# Mutating a minibinder against a Streptomyces TNT domain-containing protein

Target, a TNT domain-containing protein from Streptomyces: MLRGYRPEGPTSRYWFLGCYWQTNPQKDPAQQIGGWWYPDNNGFVLRDGRPVERPLTLRKGQLIDLFGRGDSGQFLAPKGTPYAKRAIPPSNLDEYNTADPPYNYHLYEVTAAFVVEAGPARAWFNQPGLGTQYFTSTAVGDLKAQGKLKEITGT

Starting minibinder: GKTIAELEAEIERIVGGNARAREFYRDFKESLARYTYAEQDKRRIIQRFLNLLQRPEFAREFQNQ

A model of the two together, with the target as the first chain:
């Protein structure tokens, strides 16, 4: 379960999982799988209890990326945003999610304009956040099917 | 719900004079102080830490002190 995770030692790992991992039995009782406890308001910084974010039209030619599953993803960032500024869980802890691959880097080009919610990610998962994140209610796979995103494979 | 001060008071009661438990709590506090959190986020994270301390597994882990 904790294989490969080494933030600041065993003590940090124990409370990290206690604080950020949900052992919630209950989407599918047959599986009994836990998951990460994500911040509310799609993880945007809060000011006076409200998320700091605005609609933003991404334009053809823009490069955006994500660490995670790719097609099911709904959170992206400007290309090259540092991992820690995204405030997402450590990718080496995802090996316990047997239905999903480990977090992977995926780079995309916007091929037709679409609107996202844009704003700074809040601190979470013992990471500073504050990088710009883009939230889309239409997952990456659907955006690709609509001709709005194209995944860029390595050269 | 409880304020951060109330939650911290409960945590102090649980860790008491146990050296390993106090070191565990210190490590958590240092991590939480490293970045700027909204007040409600900080309270929620501290509540989760308190919940961890209240589990039987925690008492067993630190019972040698």
């Amino acid at each position: 379960m904790l294989r490969g995770y080494r933030p600041e030692g065993p003590t940090s790992r124990y409370w990290f999982l206690g604080c950020y991992w949900q052992t919630n039995p209950q989407k599918d009782p047959a599986q009994q799988i836990g998951g990460w406890w994500y911040p509310d308001n799609n993880g945007f910084v809060l000011r006076d209890g409200r998320p700091v974010e605005r609609p933003l039209t991404l334009r053809k030619g823009q490069l955006i990326d994500l660490f995670g599953r790719g097609d099911s993803g709904q959170f992206l960032a400007p290309k090259g945003t540092p991992y820690a500024k995204r405030a997402i869980p450590p990718s080496n802890l995802d090996e316990y999610n047997t239905a999903d691959p480990p977090y992977n880097y995926h780079l995309y080009e916007v091929t037709a304009a679409f609107v996202v919610e844009a704003g700074p990610a809040r601190a979470w998962f013992n990471q500073p956040g504050l990088g710009t994140q883009y939230f889309t209610s239409t997952a990456v796979g659907d955006l690709k099917a609509q001709g709005k995103l194209k995944e860029i494979t390595g050269t | 719900g409880k304020t951060i001060a109330e939650l911290e008071a409960e945590i102090e009661r649980i860790v008491g004079g146990n050296a390993r438990a106090r070191e565990f709590y210190r490590d958590f506090k240092e991590s939480l102080a490293r970045y700027t959190y909204a007040e409600q986020d900080k309270r929620r994270i501290i509540q989760r830490f308190l919940n961890l301390l209240q589990r039987p597994e925690f008492a067993r882990e630190f019972q040698n002190q």

Every structure and effect on binding here is computed, reflecting a model's judgement of the interface rather than a measurement.

## S31H

What does S31H do in the binder's second helix? It is predicted to destabilize the complex. Ser31 rests on target Trp15 and hydrogen-bonds to target Asn126. The larger histidine touches both but directs its hydrogen bond to target Tyr20, and binder Arg34 also loses its bond to Asn126. Loosening the hold on Asn126 may cost more than the new bond repays here.

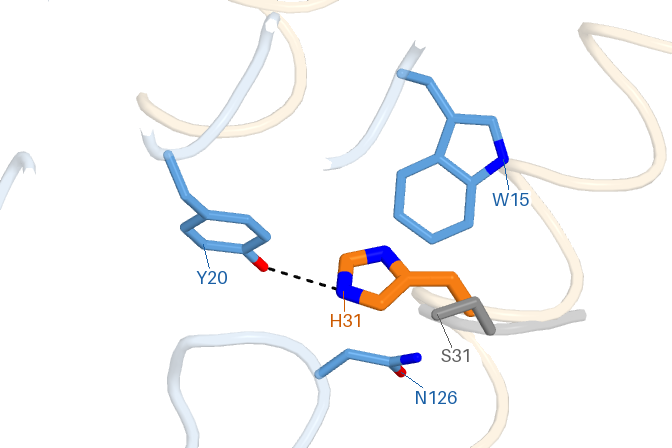
S31H beside target Trp15, Tyr20 and Asn126, with the old side chain in gray, the new in orange and target residues in blue. In every panel, a dashed line is a polar contact in that particular model; the text follows the consensus of the predictions, so the two can differ.

## F28Y, Y37M, Q40H and E57D

How do F28Y, Y37M, Q40H and E57D fare together? The candidate is expected to be a much weaker binder, and the model cannot place it reliably. In the starting design, binder Phe28 lies against target Trp15 and Cys19, Tyr37 against target Ala123, and Gln40 against target Leu46, while Glu57 only grazes target Tyr14. Burying a hydroxyl at position 28 could be costly, but no single mutation can be blamed.

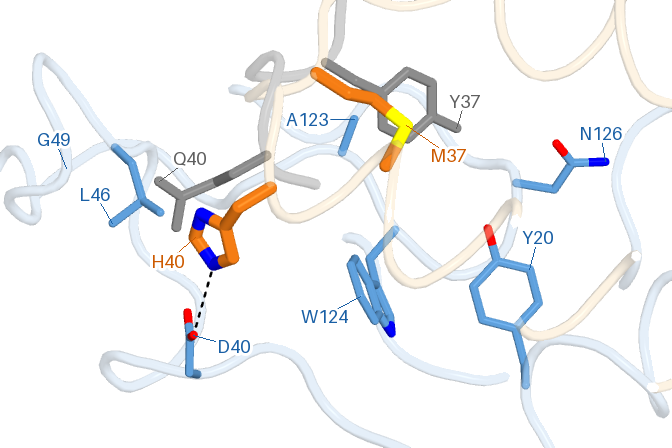
Y37M and Q40H, with target residues including Tyr20, Leu46, Ala123 and Trp124.

## D27E, S31N, I45F and I46L

What follows from D27E, S31N, I45F and I46L? They are predicted to destabilize the complex severely. Binder Asp27 hydrogen-bonds to target Ser12 and Trp15, and the longer glutamate makes neither bond. Binder Asn31 bonds to target Thr11 instead of Asn126, Phe45 trades target Cys19 for Trp37, and position 46 stays off the interface. Binder Arg34 also releases Asn126, suggesting that the second helix sits less well.

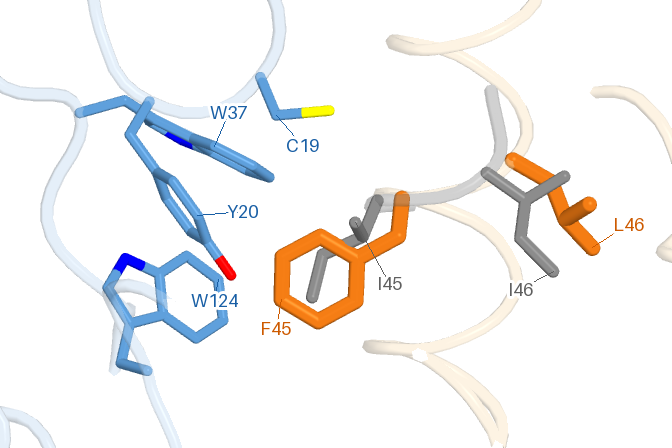
I45F and I46L with target Cys19, Tyr20, Trp37 and Trp124.

## T36N

Does T36N, in the loop after the second helix, matter? It is predicted to stabilize the complex, and this candidate becomes the working design. Both threonine and asparagine merely brush target Ala123. However, binder Tyr37 gains a hydrogen bond to the backbone of target Asn126, while binder Ala38 leaves target Leu46. Asparagine readily adopts turn conformations, so it may help by reshaping the loop.

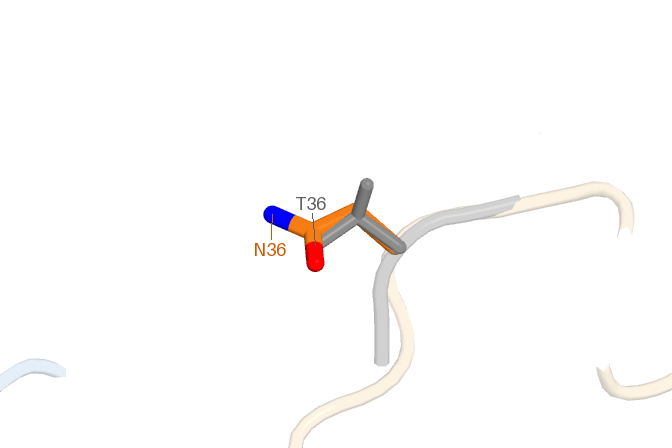
T36N, with no target residue close enough to be drawn.

## Y35F, A38P, Q40R and R44Q

What about Y35F, A38P, Q40R and R44Q? A far weaker binder is expected. Binder Phe35 keeps the tyrosine's packing on target Asn126, Gln127 and Pro128, and Pro38 makes no lasting contact. The salt bridge to target Asp40 passes from binder position 44 to Arg40, which also approaches the like-charged target Arg122. Binder Arg34 and Tyr37 lose their bonds to Asn126. Charge repulsion and a stiffened loop are both plausible causes.

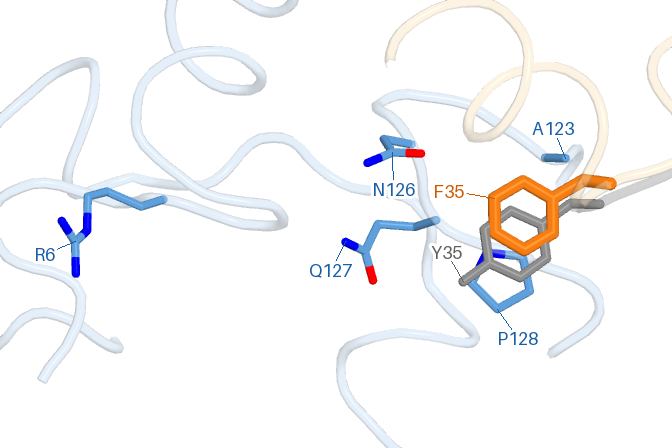
Y35F with target Arg6, Ala123, Asn126, Gln127 and Pro128.

## D27E, A38D, Q40R and I45F

Where do D27E, A38D, Q40R and I45F lead? Together they are predicted to destabilize the complex greatly. Binder Glu27 again misses target Trp15, and Arg40 again meets both target Asp40 and Arg122. Binder Asp38 reaches target Leu46, and Phe45 keeps the isoleucine's partners. Yet binder Phe28 and Phe49 lose target Cys19, perhaps crowded away by the new ring, and binder Tyr37 loses its bond to target Asn126.

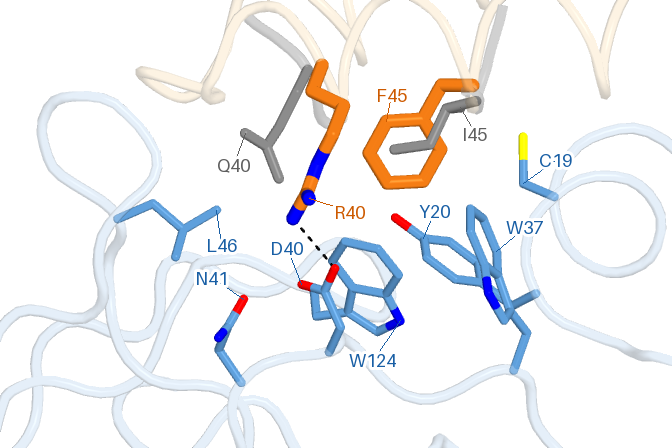
I45F and Q40R, with target residues including Cys19, Tyr20, Trp37, Asp40 and Trp124.

## F24L and Y35M

How does the binder respond to F24L and Y35M? It is expected to bind more weakly. Binder Leu24 still meets target Thr11, Tyr14 and Trp15, and Met35 still meets target Asn126, Gln127 and Pro128, though aliphatic chains may cover these surfaces less well than flat rings. Binder Tyr37 gains a hydrogen bond to target Tyr20, but binder Arg34 and Arg48 lose theirs to target Asn126 and Gly18, respectively.

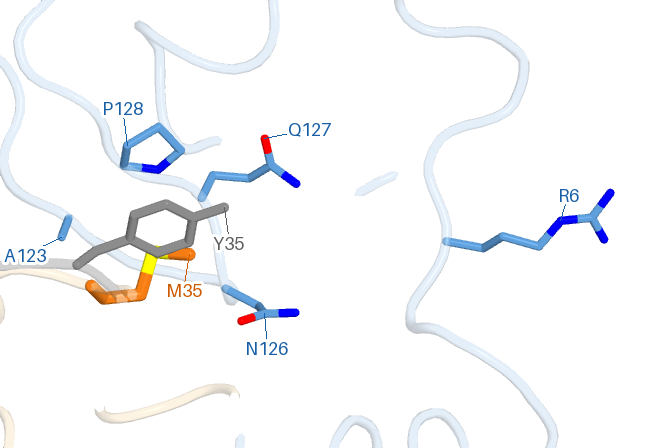
Y35M with target Arg6, Ala123, Asn126, Gln127 and Pro128.

## K29R, S31H, Y35H and A38M

What happens with K29R, S31H, Y35H and A38M? This candidate is expected to be a stronger binder, and all its mutations join the working design. Binder His35 retains the tyrosine's packing and adds hydrogen bonds to the side chain and backbone of target Asn126. Binder Met38 spans target Val45, Leu46 and Arg122, which alanine did not reach. Binder His31 and Tyr37 both bond to target Tyr20, while Arg29 stays clear of the interface.

S31H was unfavorable alone in the starting design, so either its new neighbors suit it better or the other mutations outweigh its cost.

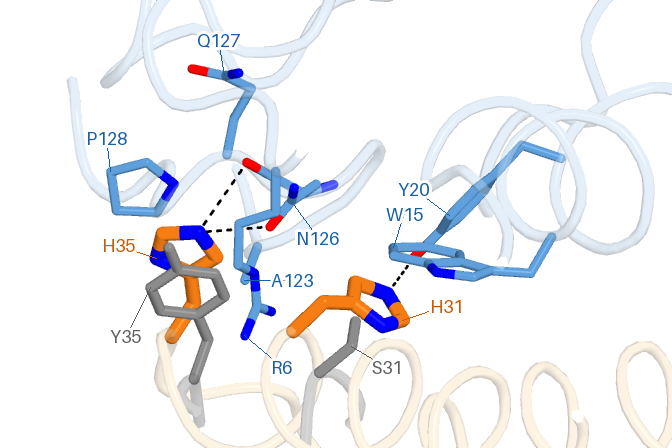
Y35H and S31H, with target residues including Trp15, Tyr20, Asn126, Gln127 and Pro128.

## M38H

Does M38H shift the balance? Predicted stability is essentially unchanged, and the working design keeps methionine. The binder's histidine gives up target Val45, still touches target Leu46 and Arg122, and hydrogen-bonds to the Leu46 backbone. The polar bond seems to offset the lost hydrophobic contact.

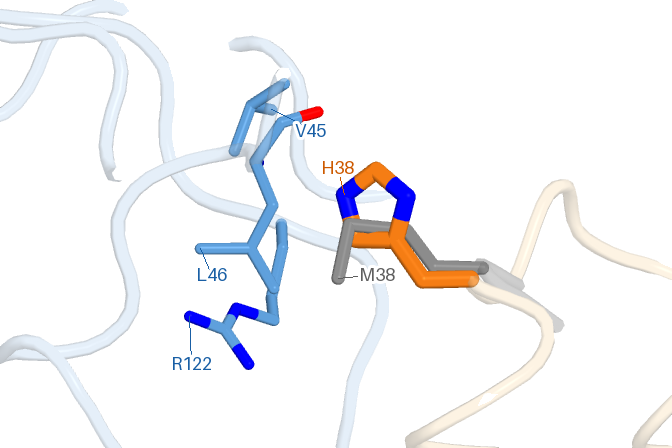
M38H with target Val45, Leu46 and Arg122.

## G1Q and E61R

What comes of G1Q and E61R? The pair is predicted to stabilize the complex and is carried forward. Binder position 1 has no steady target contact either way. In the fourth helix, Glu61 hardly reaches target Tyr14, whereas Arg61 lies against it, and binder Leu52 also gains contact with that ring. Arginine pairs well with aromatic faces, making E61R the likelier contributor, though neither mutation is tested alone.

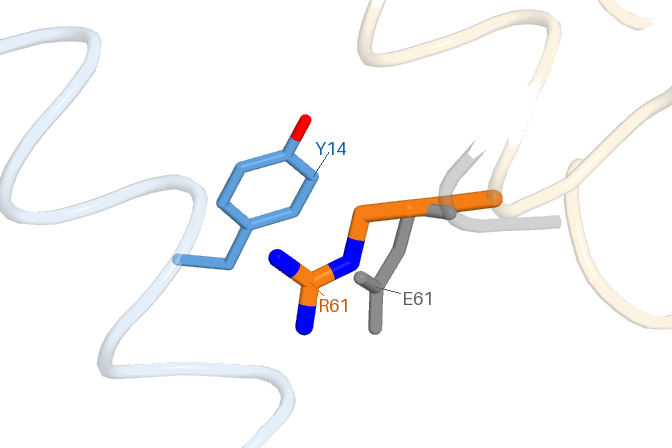
E61R with target Tyr14.

## D41P, R48K, F49L and F62Y

How do D41P, R48K, F49L and F62Y play out? They are predicted to destabilize the complex sharply, leaving no trustworthy binding arrangement. In the working design, binder Asp41 forms a salt bridge with target Arg122, Arg48 lies on target Cys19 and Trp37, Phe49 on target Trp15 and Cys19, and Phe62 on target Tyr14. Proline removes the charge and may distort the third helix, while lysine and leucine offer less flat surface. The individual effects cannot be separated.

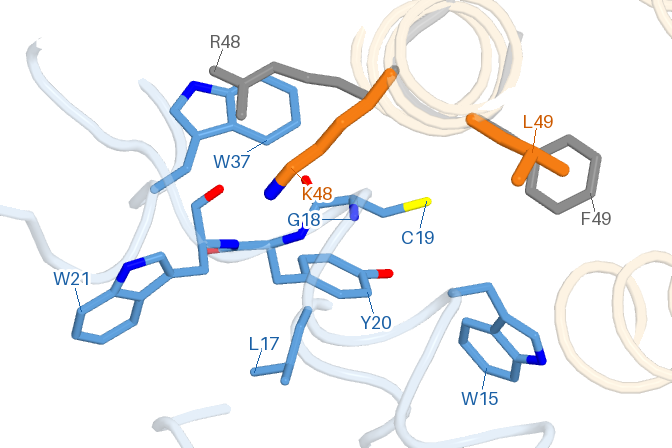
R48K and F49L laid onto the working design's pose, with target residues including Trp15, Cys19, Trp21 and Trp37.

## Y37T

What does Y37T do in the binder's loop? The expected result is a weaker binder. Tyr37 lies against target Ala123 and Trp124 and hydrogen-bonds to target Tyr20 and the Asn126 backbone. The short threonine only skims Ala123. Binder His31 and Arg34 also lose their bonds to Tyr20 and Asn126, suggesting that the tyrosine supports the surrounding network.

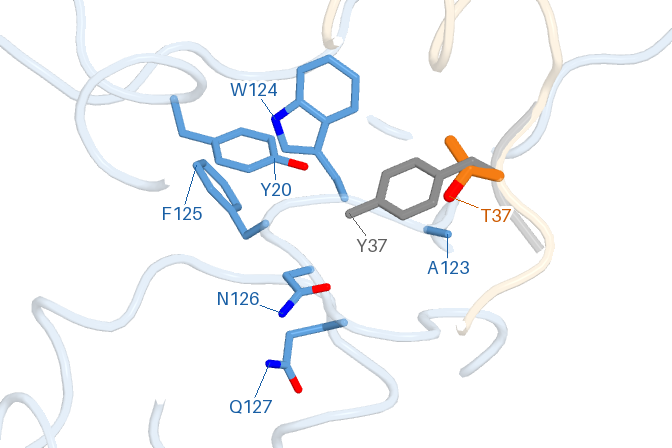
Y37T, with target residues including Tyr20, Ala123, Trp124 and Asn126.

## H31F and E57L

And H31F with E57L? Predicted binding is far weaker, with no dependable placement on the target. Binder His31 sits against target Trp15 and Asn126 and hydrogen-bonds to target Tyr20; phenylalanine is bulkier and cannot make that bond. Since binder Glu57 scarcely meets target Tyr14, H31F is the more likely cause, though it is not isolated.

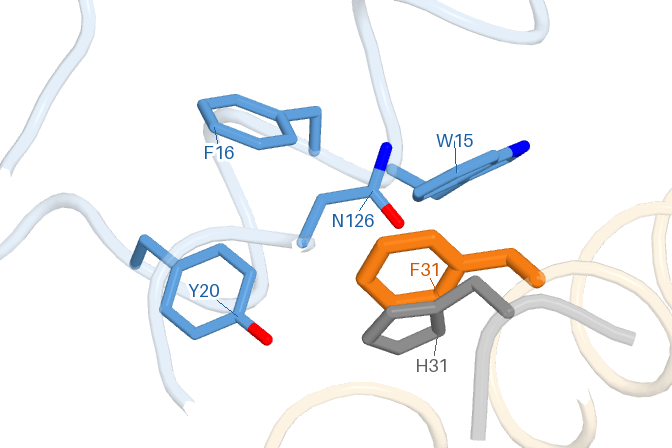
H31F with target Trp15, Phe16, Tyr20 and Asn126.

## H35S

What is the effect of H35S? This single mutation is predicted to destabilize the complex greatly. Binder His35 covers target Asn126, Gln127 and Pro128 and hydrogen-bonds to Asn126, while serine holds none of these contacts. Binder Arg34 loses Asn126 too, and a new bond to it from binder His31 apparently cannot compensate. Polarity without reach seems insufficient here.

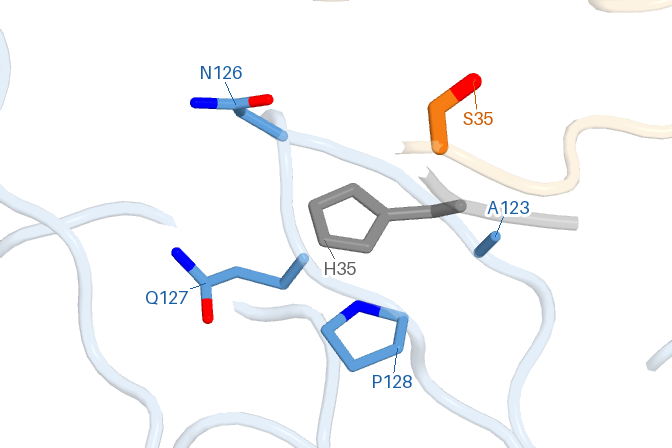
H35S with target Ala123, Asn126, Gln127 and Pro128.

## Y37V

How does Y37V turn out? It is expected to make a much weaker binder. Like threonine, valine only grazes target Ala123, forfeiting the tyrosine's contacts with target Tyr20, Trp124 and Asn126. Binder His35 also loses a hydrogen bond to Asn126. Both short, branched replacements appear unable to fill this site, though the contacts do not explain why valine fares worse.

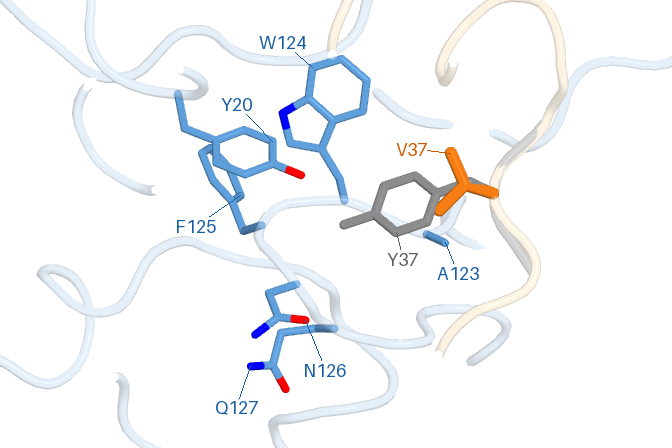
Y37V, with target residues including Tyr20, Ala123, Trp124 and Asn126.

## R34L and R48V

What do R34L and R48V bring? The complex is predicted to be far less stable, and the binder's position becomes uncertain. Leucine cannot reproduce binder Arg34's hydrogen bond to target Asn126, and valine is probably too short to replace binder Arg48 against target Cys19 and Trp37. Either loss could be responsible.

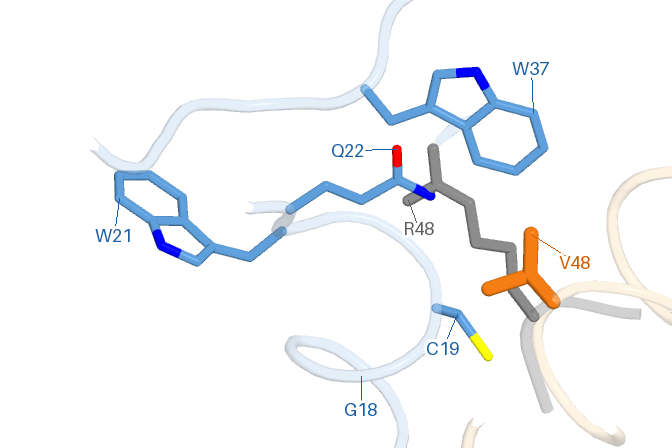
R48V with target Gly18, Cys19, Trp21, Gln22 and Trp37.

## The final design and what the target wants

The best design carries G1Q, K29R, S31H, Y35H, T36N, A38M and E61R. It is expected to bind far more strongly than the starting design, with a confidently modelled interface.

Final sequence: QKTIAELEAEIERIVGGNARAREFYRDFREHLARHNYMEQDKRRIIQRFLNLLQRPEFARRFQNQ

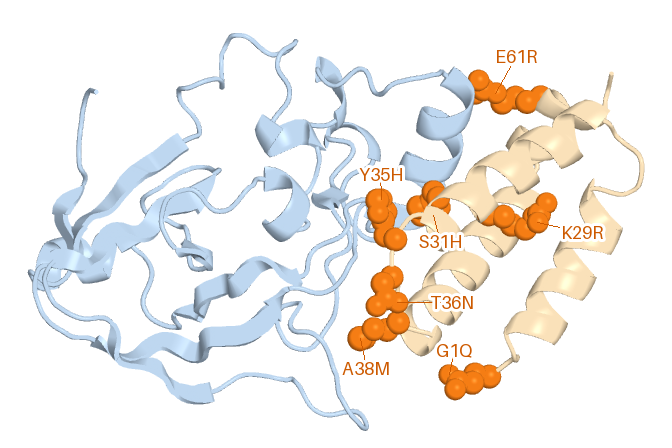
The whole final complex, with the target in pale blue, the binder in pale orange and the changed side chains as orange spheres.

The predictions favor hydrophobic coverage of the target's helical patch at Tyr14, Trp15, Cys19 and Tyr20, supplied by binder Phe24, Phe28, Ile45, Phe49, Leu52 and Phe62. Around it, binder Asp27 bonds to target Trp15, and binder Arg48 and Arg61 lie against target Trp37 and Tyr14, respectively. Binder Asp41 and Arg44 complement the charges of target Arg122 and Asp40. Support for these choices comes from contacts and combined mutations.

The clearest evidence concerns the target loop around Asn126. The predictions favor large, hydrogen-bonding rings there, binder His35 and Tyr37, helped by Asn36 between them and accompanied by Arg34. Binder His31 fits this setting but is unfavorable alone in the starting design, and position 38 accepts methionine or histidine.

The predictions argue against short side chains at binder positions 35 and 37 and, less certainly, against Glu27, Phe31, Arg40 and Phe45. Every candidate seen to lose binder Arg34's hydrogen bond to target Asn126 is predicted to bind more weakly, so that bond appears worth preserving.